# Nanobody designs against a bacterial ArsR family transcriptional regulator

Target, the ArsR family regulator: MLESLFGTPIIEKILFFLIVNKKCYPSQLKEVFQNPLYSFQRALGRLEKGGILVSFREGKTLIYQFNPRYPFLAELEAFLQKAYSFFPEEIREKYYEPITRKRPRRQGKPL

Starting nanobody (numbered sequentially, not by an antibody scheme): QVQLQESGGGLVQAGGSLRLSCAASGNTDGFYNTGWYRQAPGKEREFVAAIFYTGITRYADSVKGRFTISRDNAKNTVYLQMNSLKPEDTAVYYCASLNGDYWGQGTQVTVSS

The predicted pose of the binder on its target:
Amino acid sequence: MLESLFGTPIIEKILFFLIVNKKCYPSQLKEVFQNPLYSFQRALGRLEKGGILVSFREGKTLIYQFNPRYPFLAELEAFLQKAYSFFPEEIREKYYEPITRKRPRRQGKPL
Amino acid sequence: QVQLQESGGGLVQAGGSLRLSCAASGNTDGFYNTGWYRQAPGKEREFVAAIFYTGITRYADSVKGRFTISRDNAKNTVYLQMNSLKPEDTAVYYCASLNGDYWGQGTQVTVSS
């Protein structure tokens, strides 16, 4: 969809995933999209170096999200939301919009 | 650590409307993606609608054009506006995190013909 603007489908996948799910990490993206892990690691690193994303560790996993100090964040999110609305529902549901349910984890607590 | 409380269910005639609310409390860090599911007697729980981090929405085919999901971030509350209700919409409606970790207790919606 946006490859001619961003130069690679990897950037597009990362950015759309983030506007839907807020956070991501490289192995998650590999599992979802089946591109090589290194491709996601490199692209996430470049986006962070450019100030678009920030990262932090949770255990051994490096978690990425949009940088709240990125000066064009609101405009970027609005653009990505508009572009995302042109995806076929099948693509959105397969790659970006998980709706898998589990059993409640806190049995006996207010749900 | 998220607690979900549904409200707004009730009895309504076919063609009518209801608005369900799902209030989230506790530690809402990591709680961004919220959905509604429903379960009719003797049937499996089914997906109804979802709202994602930046307000992107998804609907089951059976409710498109009739139901609208929305969110008020200031109140940590997700709404399901249900219009043009049909007897087939009768079910217990559940609010849930879309990763499946947290569920509300459910609210009954009954649509009479």

All structures and binding outcomes here were computed, not measured.

## Design 1

The swap p.Thr54Ile in CDR2 strengthened predicted binding. Threonine had hydrogen-bonded to the target's Ile19 and Gln81. Isoleucine lost those bonds but still lay against both residues and reached Glu77, suggesting that these helices favored nonpolar bulk here. This became the running best.

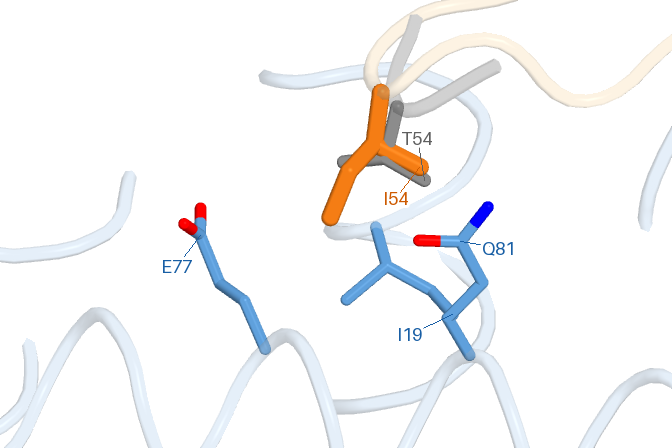
The swap p.Thr54Ile (old side chain gray, new orange) with target residues Ile19, Glu77 and Gln81 (blue). In every panel, a dashed line is a polar contact in that particular model; only those that persist from model to model count as bonds in the text.

## Design 2

Combining p.Thr34Val in CDR1 with p.Gly100Tyr and p.Asp101Gly in CDR3 left predicted binding about the same. Position 34 had no lasting contact either way, and the CDR3 pair only grazed the target's C-terminal tail before and after. Design 1 remained the running best.

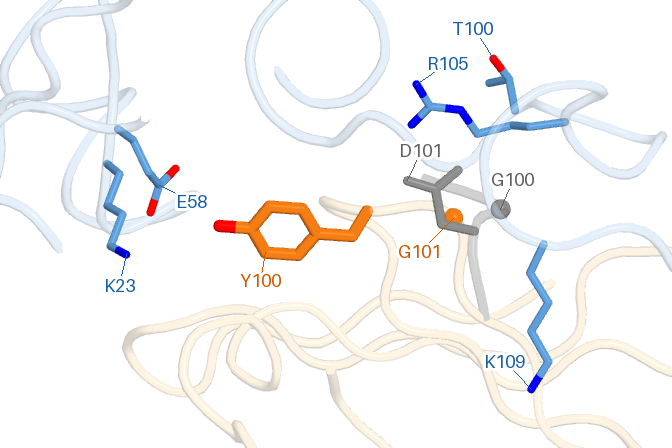
The swaps p.Gly100Tyr and p.Asp101Gly with target Thr100, Arg105 and Lys109.

## Design 3

With p.Tyr53Arg in CDR2, predicted binding was weaker. Tyrosine had rested against the target's Ile19 and Lys22, with a backbone hydrogen bond to Val20. Arginine bonded to the Ile19 backbone instead and lay against Val20 and Lys22. The nanobody shifted, which may have cost more than the new contacts returned.

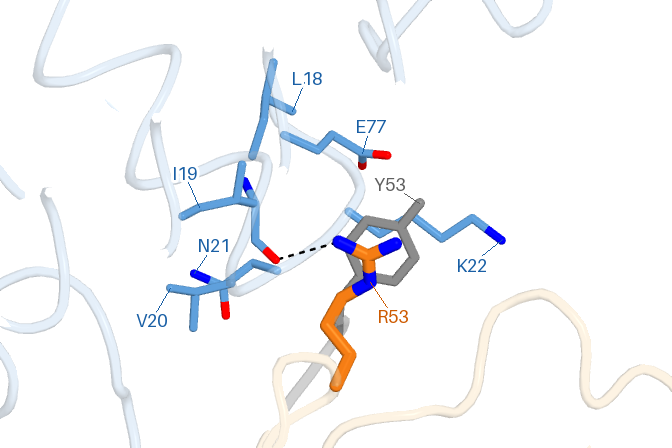
The swap p.Tyr53Arg with target Ile19, Val20 and Lys22.

## Design 4

Predicted binding weakened with p.Phe52Arg in CDR2. The ring had sat against the target's Val20, Glu97 and Ile99. Arginine gave up Ile99 and hydrogen-bonded to target Asn21 and the backbones of Glu97 and Pro98. Those bonds probably did not repay placing a charge in a partly nonpolar site.

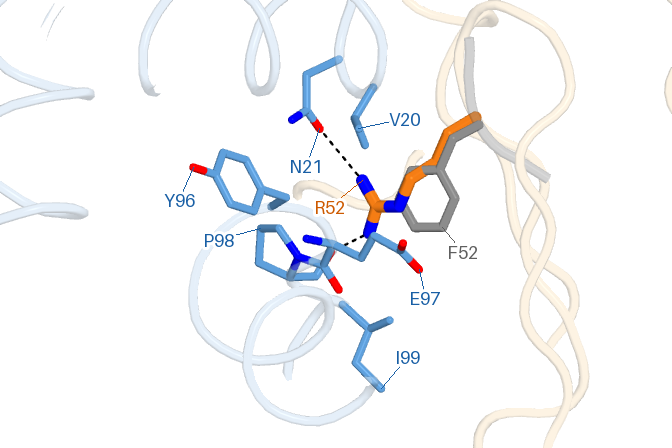
The swap p.Phe52Arg with target Val20, Asn21, Glu97, Pro98 and Ile99.

## Design 5

Together, p.Tyr53Arg, p.Gly100Tyr and p.Asp101Gly gave weaker predicted binding. Arg53 formed a salt bridge with the target's Glu77, but the nanobody shifted again and its Ile54 lost that residue. The CDR3 pair still only brushed the tail, apparently offering little in return.

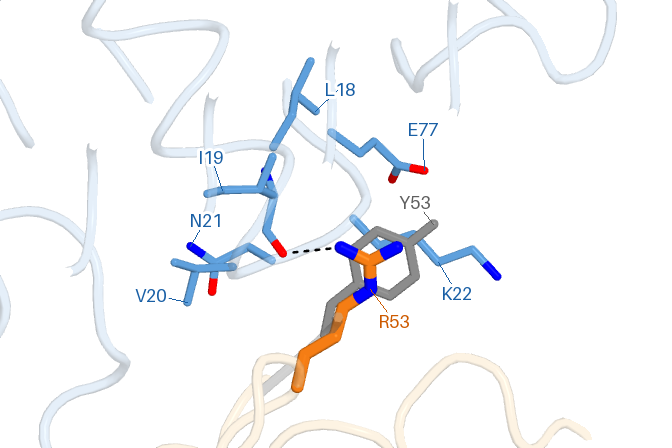
The swap p.Tyr53Arg with target Ile19, Val20, Lys22 and Glu77.

## Design 6

The swaps p.Asn33Ile (CDR1), p.Arg58Trp (CDR2) and p.Leu98Tyr (CDR3) made predicted binding far weaker, and no reliable complex emerged. Asn33 had hydrogen-bonded to target Asn21, Arg58 had formed a salt bridge with target Glu97, and Leu98 had rested on target Ile99. Losing the polar partners may have hurt, but no swap could be singled out.

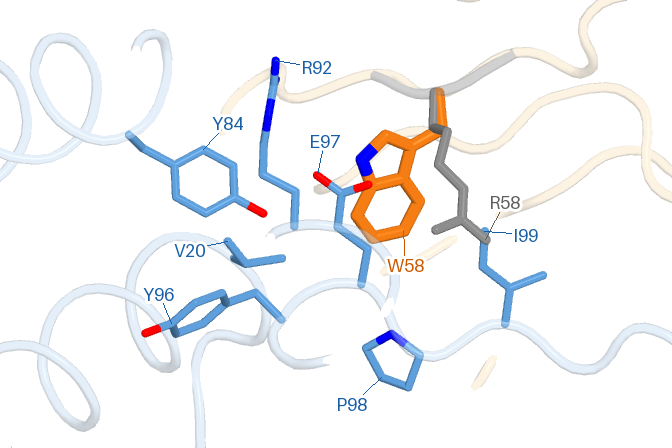
The swap p.Arg58Trp, laid onto the earlier design's pose, with target Tyr84, Arg92, Glu97 and Ile99.

## Design 7

Alone, p.Gly100Tyr left predicted binding essentially unchanged. Glycine had skimmed the target's Thr100 and Pro104, and tyrosine only skimmed Arg106 and Leu111. The binder's Asp101 gained tail contacts, but the ring found no firm seat. Design 1 was still the running best.

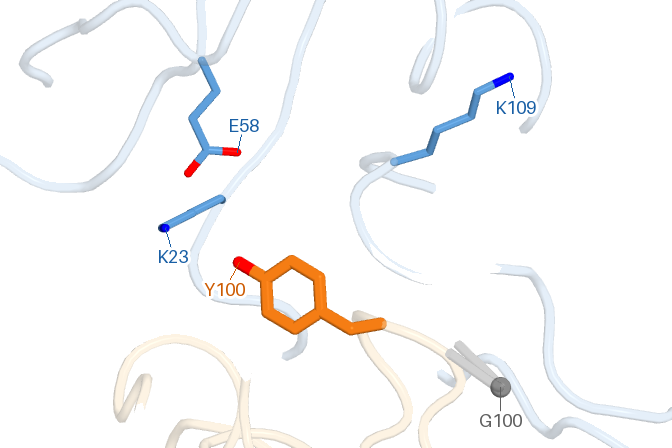
The swap p.Gly100Tyr, with the old binder laid onto the new pose, and target Lys23, Glu58 and Lys109.

## Design 8

Combining p.Gly30Glu in CDR1 with p.Tyr53Arg and p.Gly100Tyr made predicted binding far stronger. Tyr100 now settled against the target's Gly108, Lys109 and Pro110, and its backbone bonded to target Arg101. Arg53 lay along target Ile19, Val20 and Lys22 and bonded to the Ile19 backbone, while the binder's Ile54 reached target Tyr84.

Position 30 went from no lasting contact to merely grazing target Gly108. Its new negative charge may have suited the basic tail, but that swap was never tested separately. Since neither of the others had helped alone, the gain belonged to the combination, which became the running best.

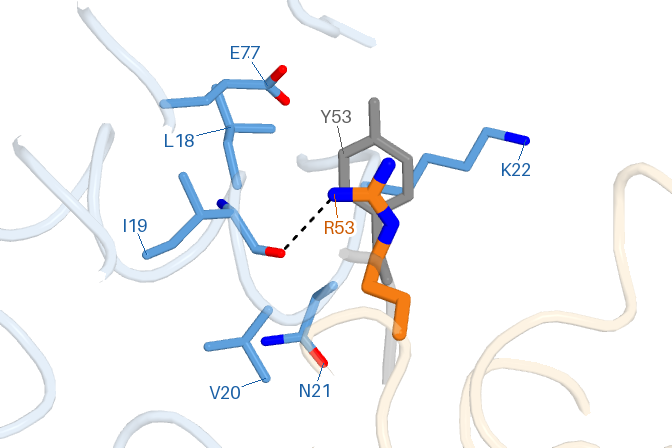
The swap p.Tyr53Arg with target Ile19, Val20, Asn21 and Lys22.

## Design 9

Predicted binding was far weaker with p.Ile54Phe, p.Arg58Val and p.Leu98Tyr, and the nanobody could not be placed with confidence. Valine could not keep Arg58's salt bridge, now with target Glu93. The new rings may also have crowded Ile54's site on the target helices and Leu98's backbone bond to target Arg101.

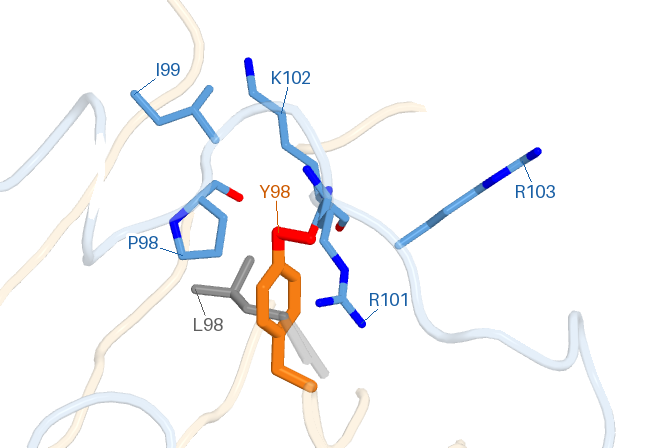
The swap p.Leu98Tyr with target Pro98, Ile99 and Arg101.

## Design 10

The single swap p.Tyr100Asn left predicted binding far weaker. Asparagine only brushed the target's Leu111, losing tyrosine's contacts with Gly108 to Pro110 and the backbone bond to Arg101. In this background, the broad ring appeared important for holding the tail.

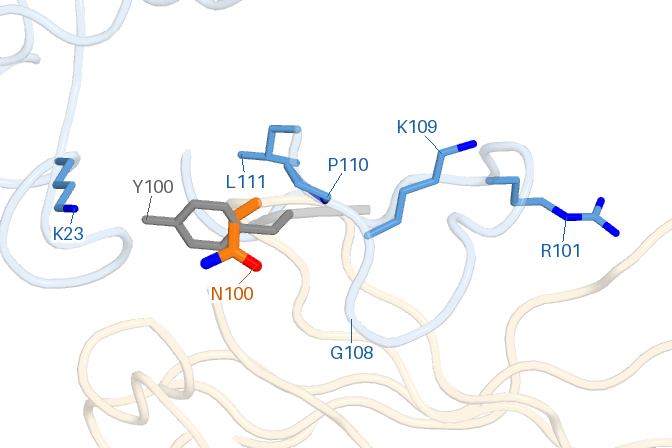
The swap p.Tyr100Asn with target Arg101, Gly108, Lys109, Pro110 and Leu111.

## Design 11

With p.Phe52Met, predicted binding fell. Methionine kept the target's Glu97 but traded Val20 for Pro98, and the binder's Arg58 lost its bond to the Glu97 backbone. As with arginine, a flexible chain seemed a poor substitute for the flat ring.

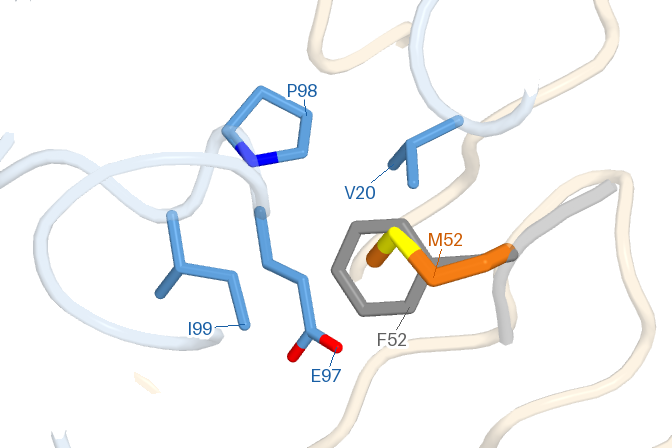
The swap p.Phe52Met with target Val20, Glu97 and Pro98.

## Design 12

The swap p.Arg58Leu weakened predicted binding. Arginine had stretched along the target's Glu93, Glu97 and Ile99, with a salt bridge to Glu93 and a hydrogen bond to the Glu97 backbone. Leucine merely leaned on Glu93, suggesting that this acidic patch favored length and positive charge.

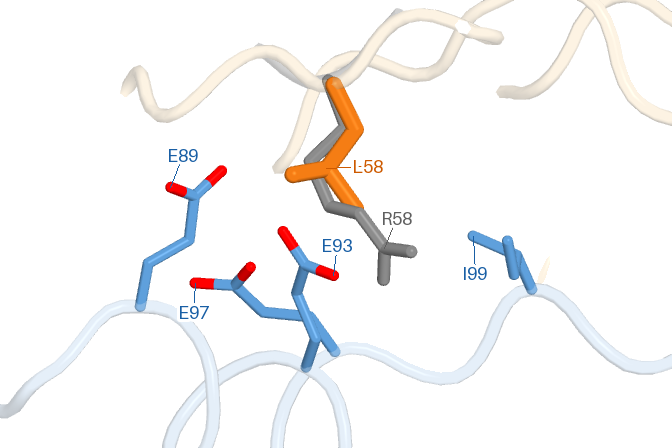
The swap p.Arg58Leu with target Glu93, Glu97 and Ile99.

## Design 13

Together, p.Arg53Gly, p.Arg58Phe and p.Asp101Asn gave far weaker predicted binding and no dependable pose. They removed the side chain lying along target Ile19 to Lys22, and the charges that had paired with target Glu93 and Arg101. Any of these losses could have contributed.

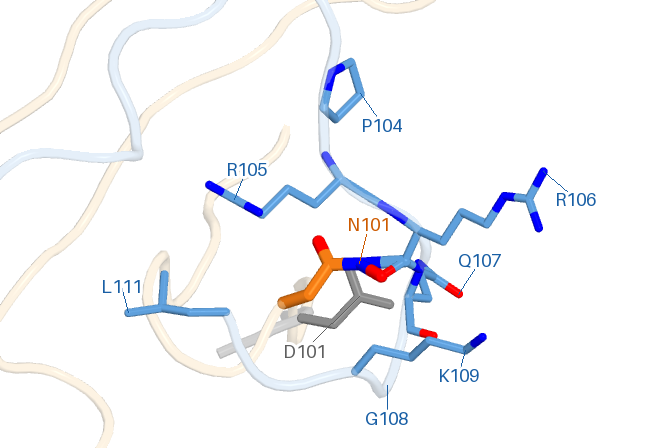
The swap p.Asp101Asn with target Pro104, Arg105, Lys109 and Leu111.

## Design 14

Predicted binding became far weaker with p.Asp29Tyr in CDR1 plus p.Ser97Trp and p.Leu98Met in CDR3. Asp29 had formed salt bridges with the target's Lys22 and Lys23, whereas tyrosine made no lasting contact. Both CDR3 positions lost backbone bonds to target Arg101, with Met98 bonding to Arg103 instead. Lost charge pairing and a rearranged tail were both plausible causes.

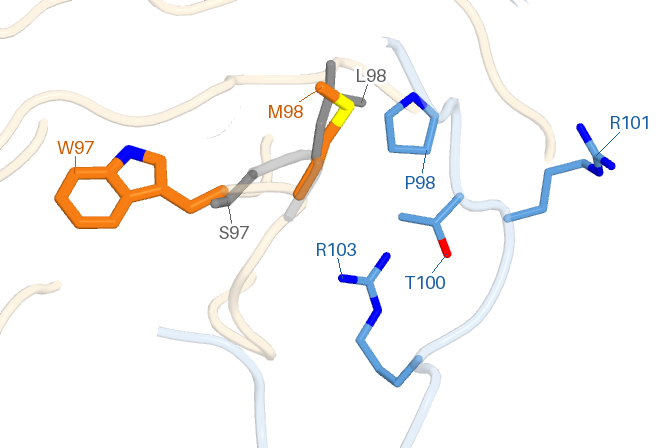
The swaps p.Ser97Trp and p.Leu98Met with target Pro98, Arg101 and Arg103.

## Design 15

The trio p.Asn33Ser, p.Ile54Leu and p.Tyr100Gly made predicted binding far weaker. Ser33 lost asparagine's bond to the target's Val20 backbone, Leu54 no longer reached target Tyr84, and Gly100 let go of the tail as the nanobody shifted. Given design 10, removing the ring might have been enough.

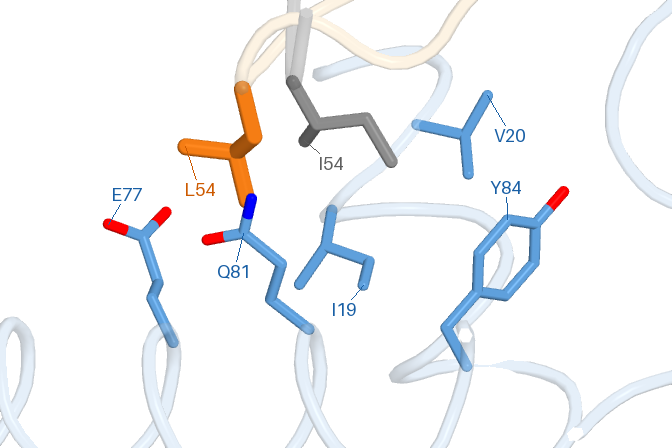
The swap p.Ile54Leu with target Ile19, Gln81 and Tyr84.

## Design 16

With p.Ala50Ser in CDR2, predicted binding was weaker. Alanine had only grazed the target's Ile99, and serine made no lasting contact. The effect may have been indirect, since the binder's Phe47 lost target Ile99 and its Phe52 lost target Val20. A hydroxyl possibly unsettled this nonpolar cluster.

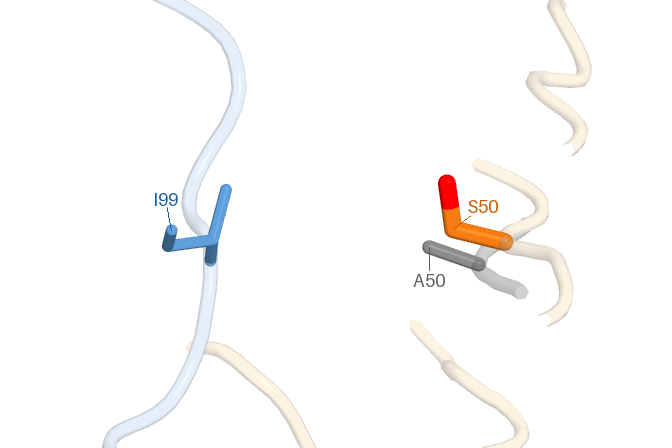
The swap p.Ala50Ser with target Ile99.

## Design 17

Predicted binding weakened with p.Asp101Tyr. Aspartate had formed a salt bridge with the target's Arg101 and touched Pro104 and Leu111. Tyrosine lay against target Arg105, Arg106 and Gln107 instead, which apparently did not make up for the lost charge pair.

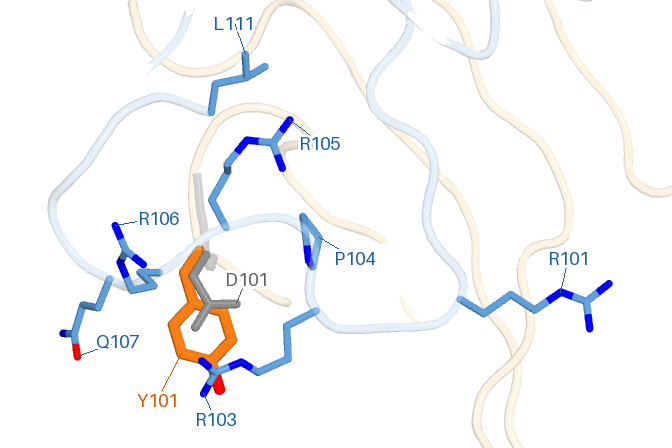
The swap p.Asp101Tyr with target Arg101, Arg105, Arg106 and Gln107.

## Design 18

The CDR2 swaps p.Phe52Ile, p.Arg53Glu and p.Ile56Val gave far weaker predicted binding, with no trustworthy complex. They removed the ring against target Val20 and Glu97, reversed the charge beside target Ile19, and shortened the side chain touching target Tyr84. Their separate effects could not be resolved.

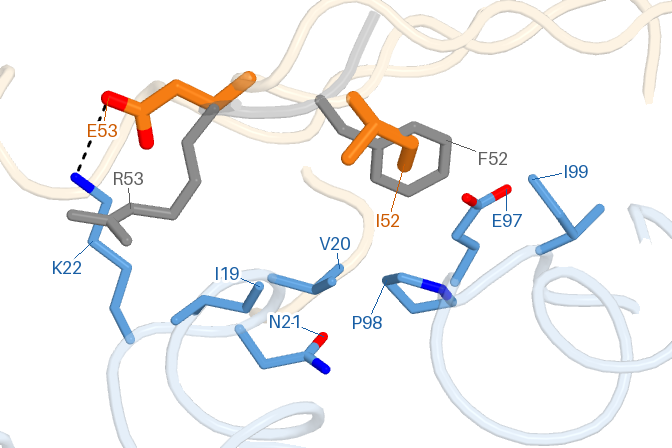
The swaps p.Phe52Ile and p.Arg53Glu with target Ile19, Val20, Lys22 and Glu97.

## The best design and what the target wanted

Design 8 was the best overall, carrying p.Gly30Glu, p.Tyr53Arg, p.Thr54Ile and p.Gly100Tyr. Its interface was confidently modelled, and its predicted binding was far stronger than the starting nanobody's.

Final sequence: QVQLQESGGGLVQAGGSLRLSCAASGNTDEFYNTGWYRQAPGKEREFVAAIFRIGITRYADSVKGRFTISRDNAKNTVYLQMNSLKPEDTAVYYCASLNYDYWGQGTQVTVSS

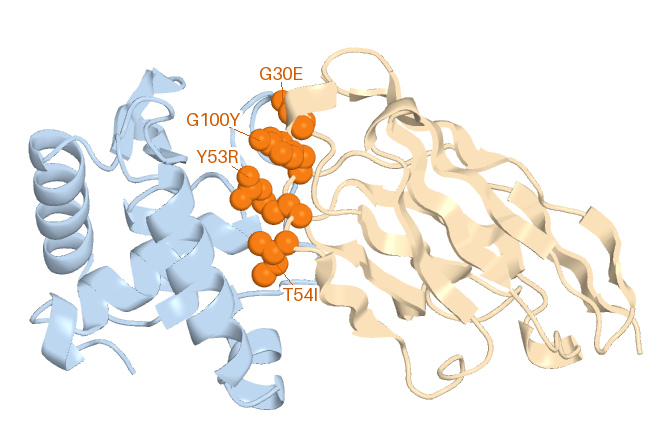
The final complex, with the target pale blue, the binder pale orange and side chains that differ from the start as orange spheres.

In CDR2, the predictions favored an aromatic ring at 52 against target Val20 and Glu97, and a nonpolar isoleucine at 54 against target Ile19, Gln81 and Tyr84. They also favored a long, positive arginine at 58 beside target Glu93, and alanine over serine at 50. Arg53 was favored only in company with Glu30 and Tyr100.

In CDR3, the predictions favored a tyrosine ring at 100 against target Gly108 to Pro110, and an acidic side chain at 101 facing target Arg101. In CDR1, Asp29 complemented the target's Lys22 and Lys23, though it was never changed alone.

The changes to avoid were flexible replacements for Phe52, small side chains at 100, and trading the salt bridges of the binder's Arg58 or Asp101 for uncharged bulk.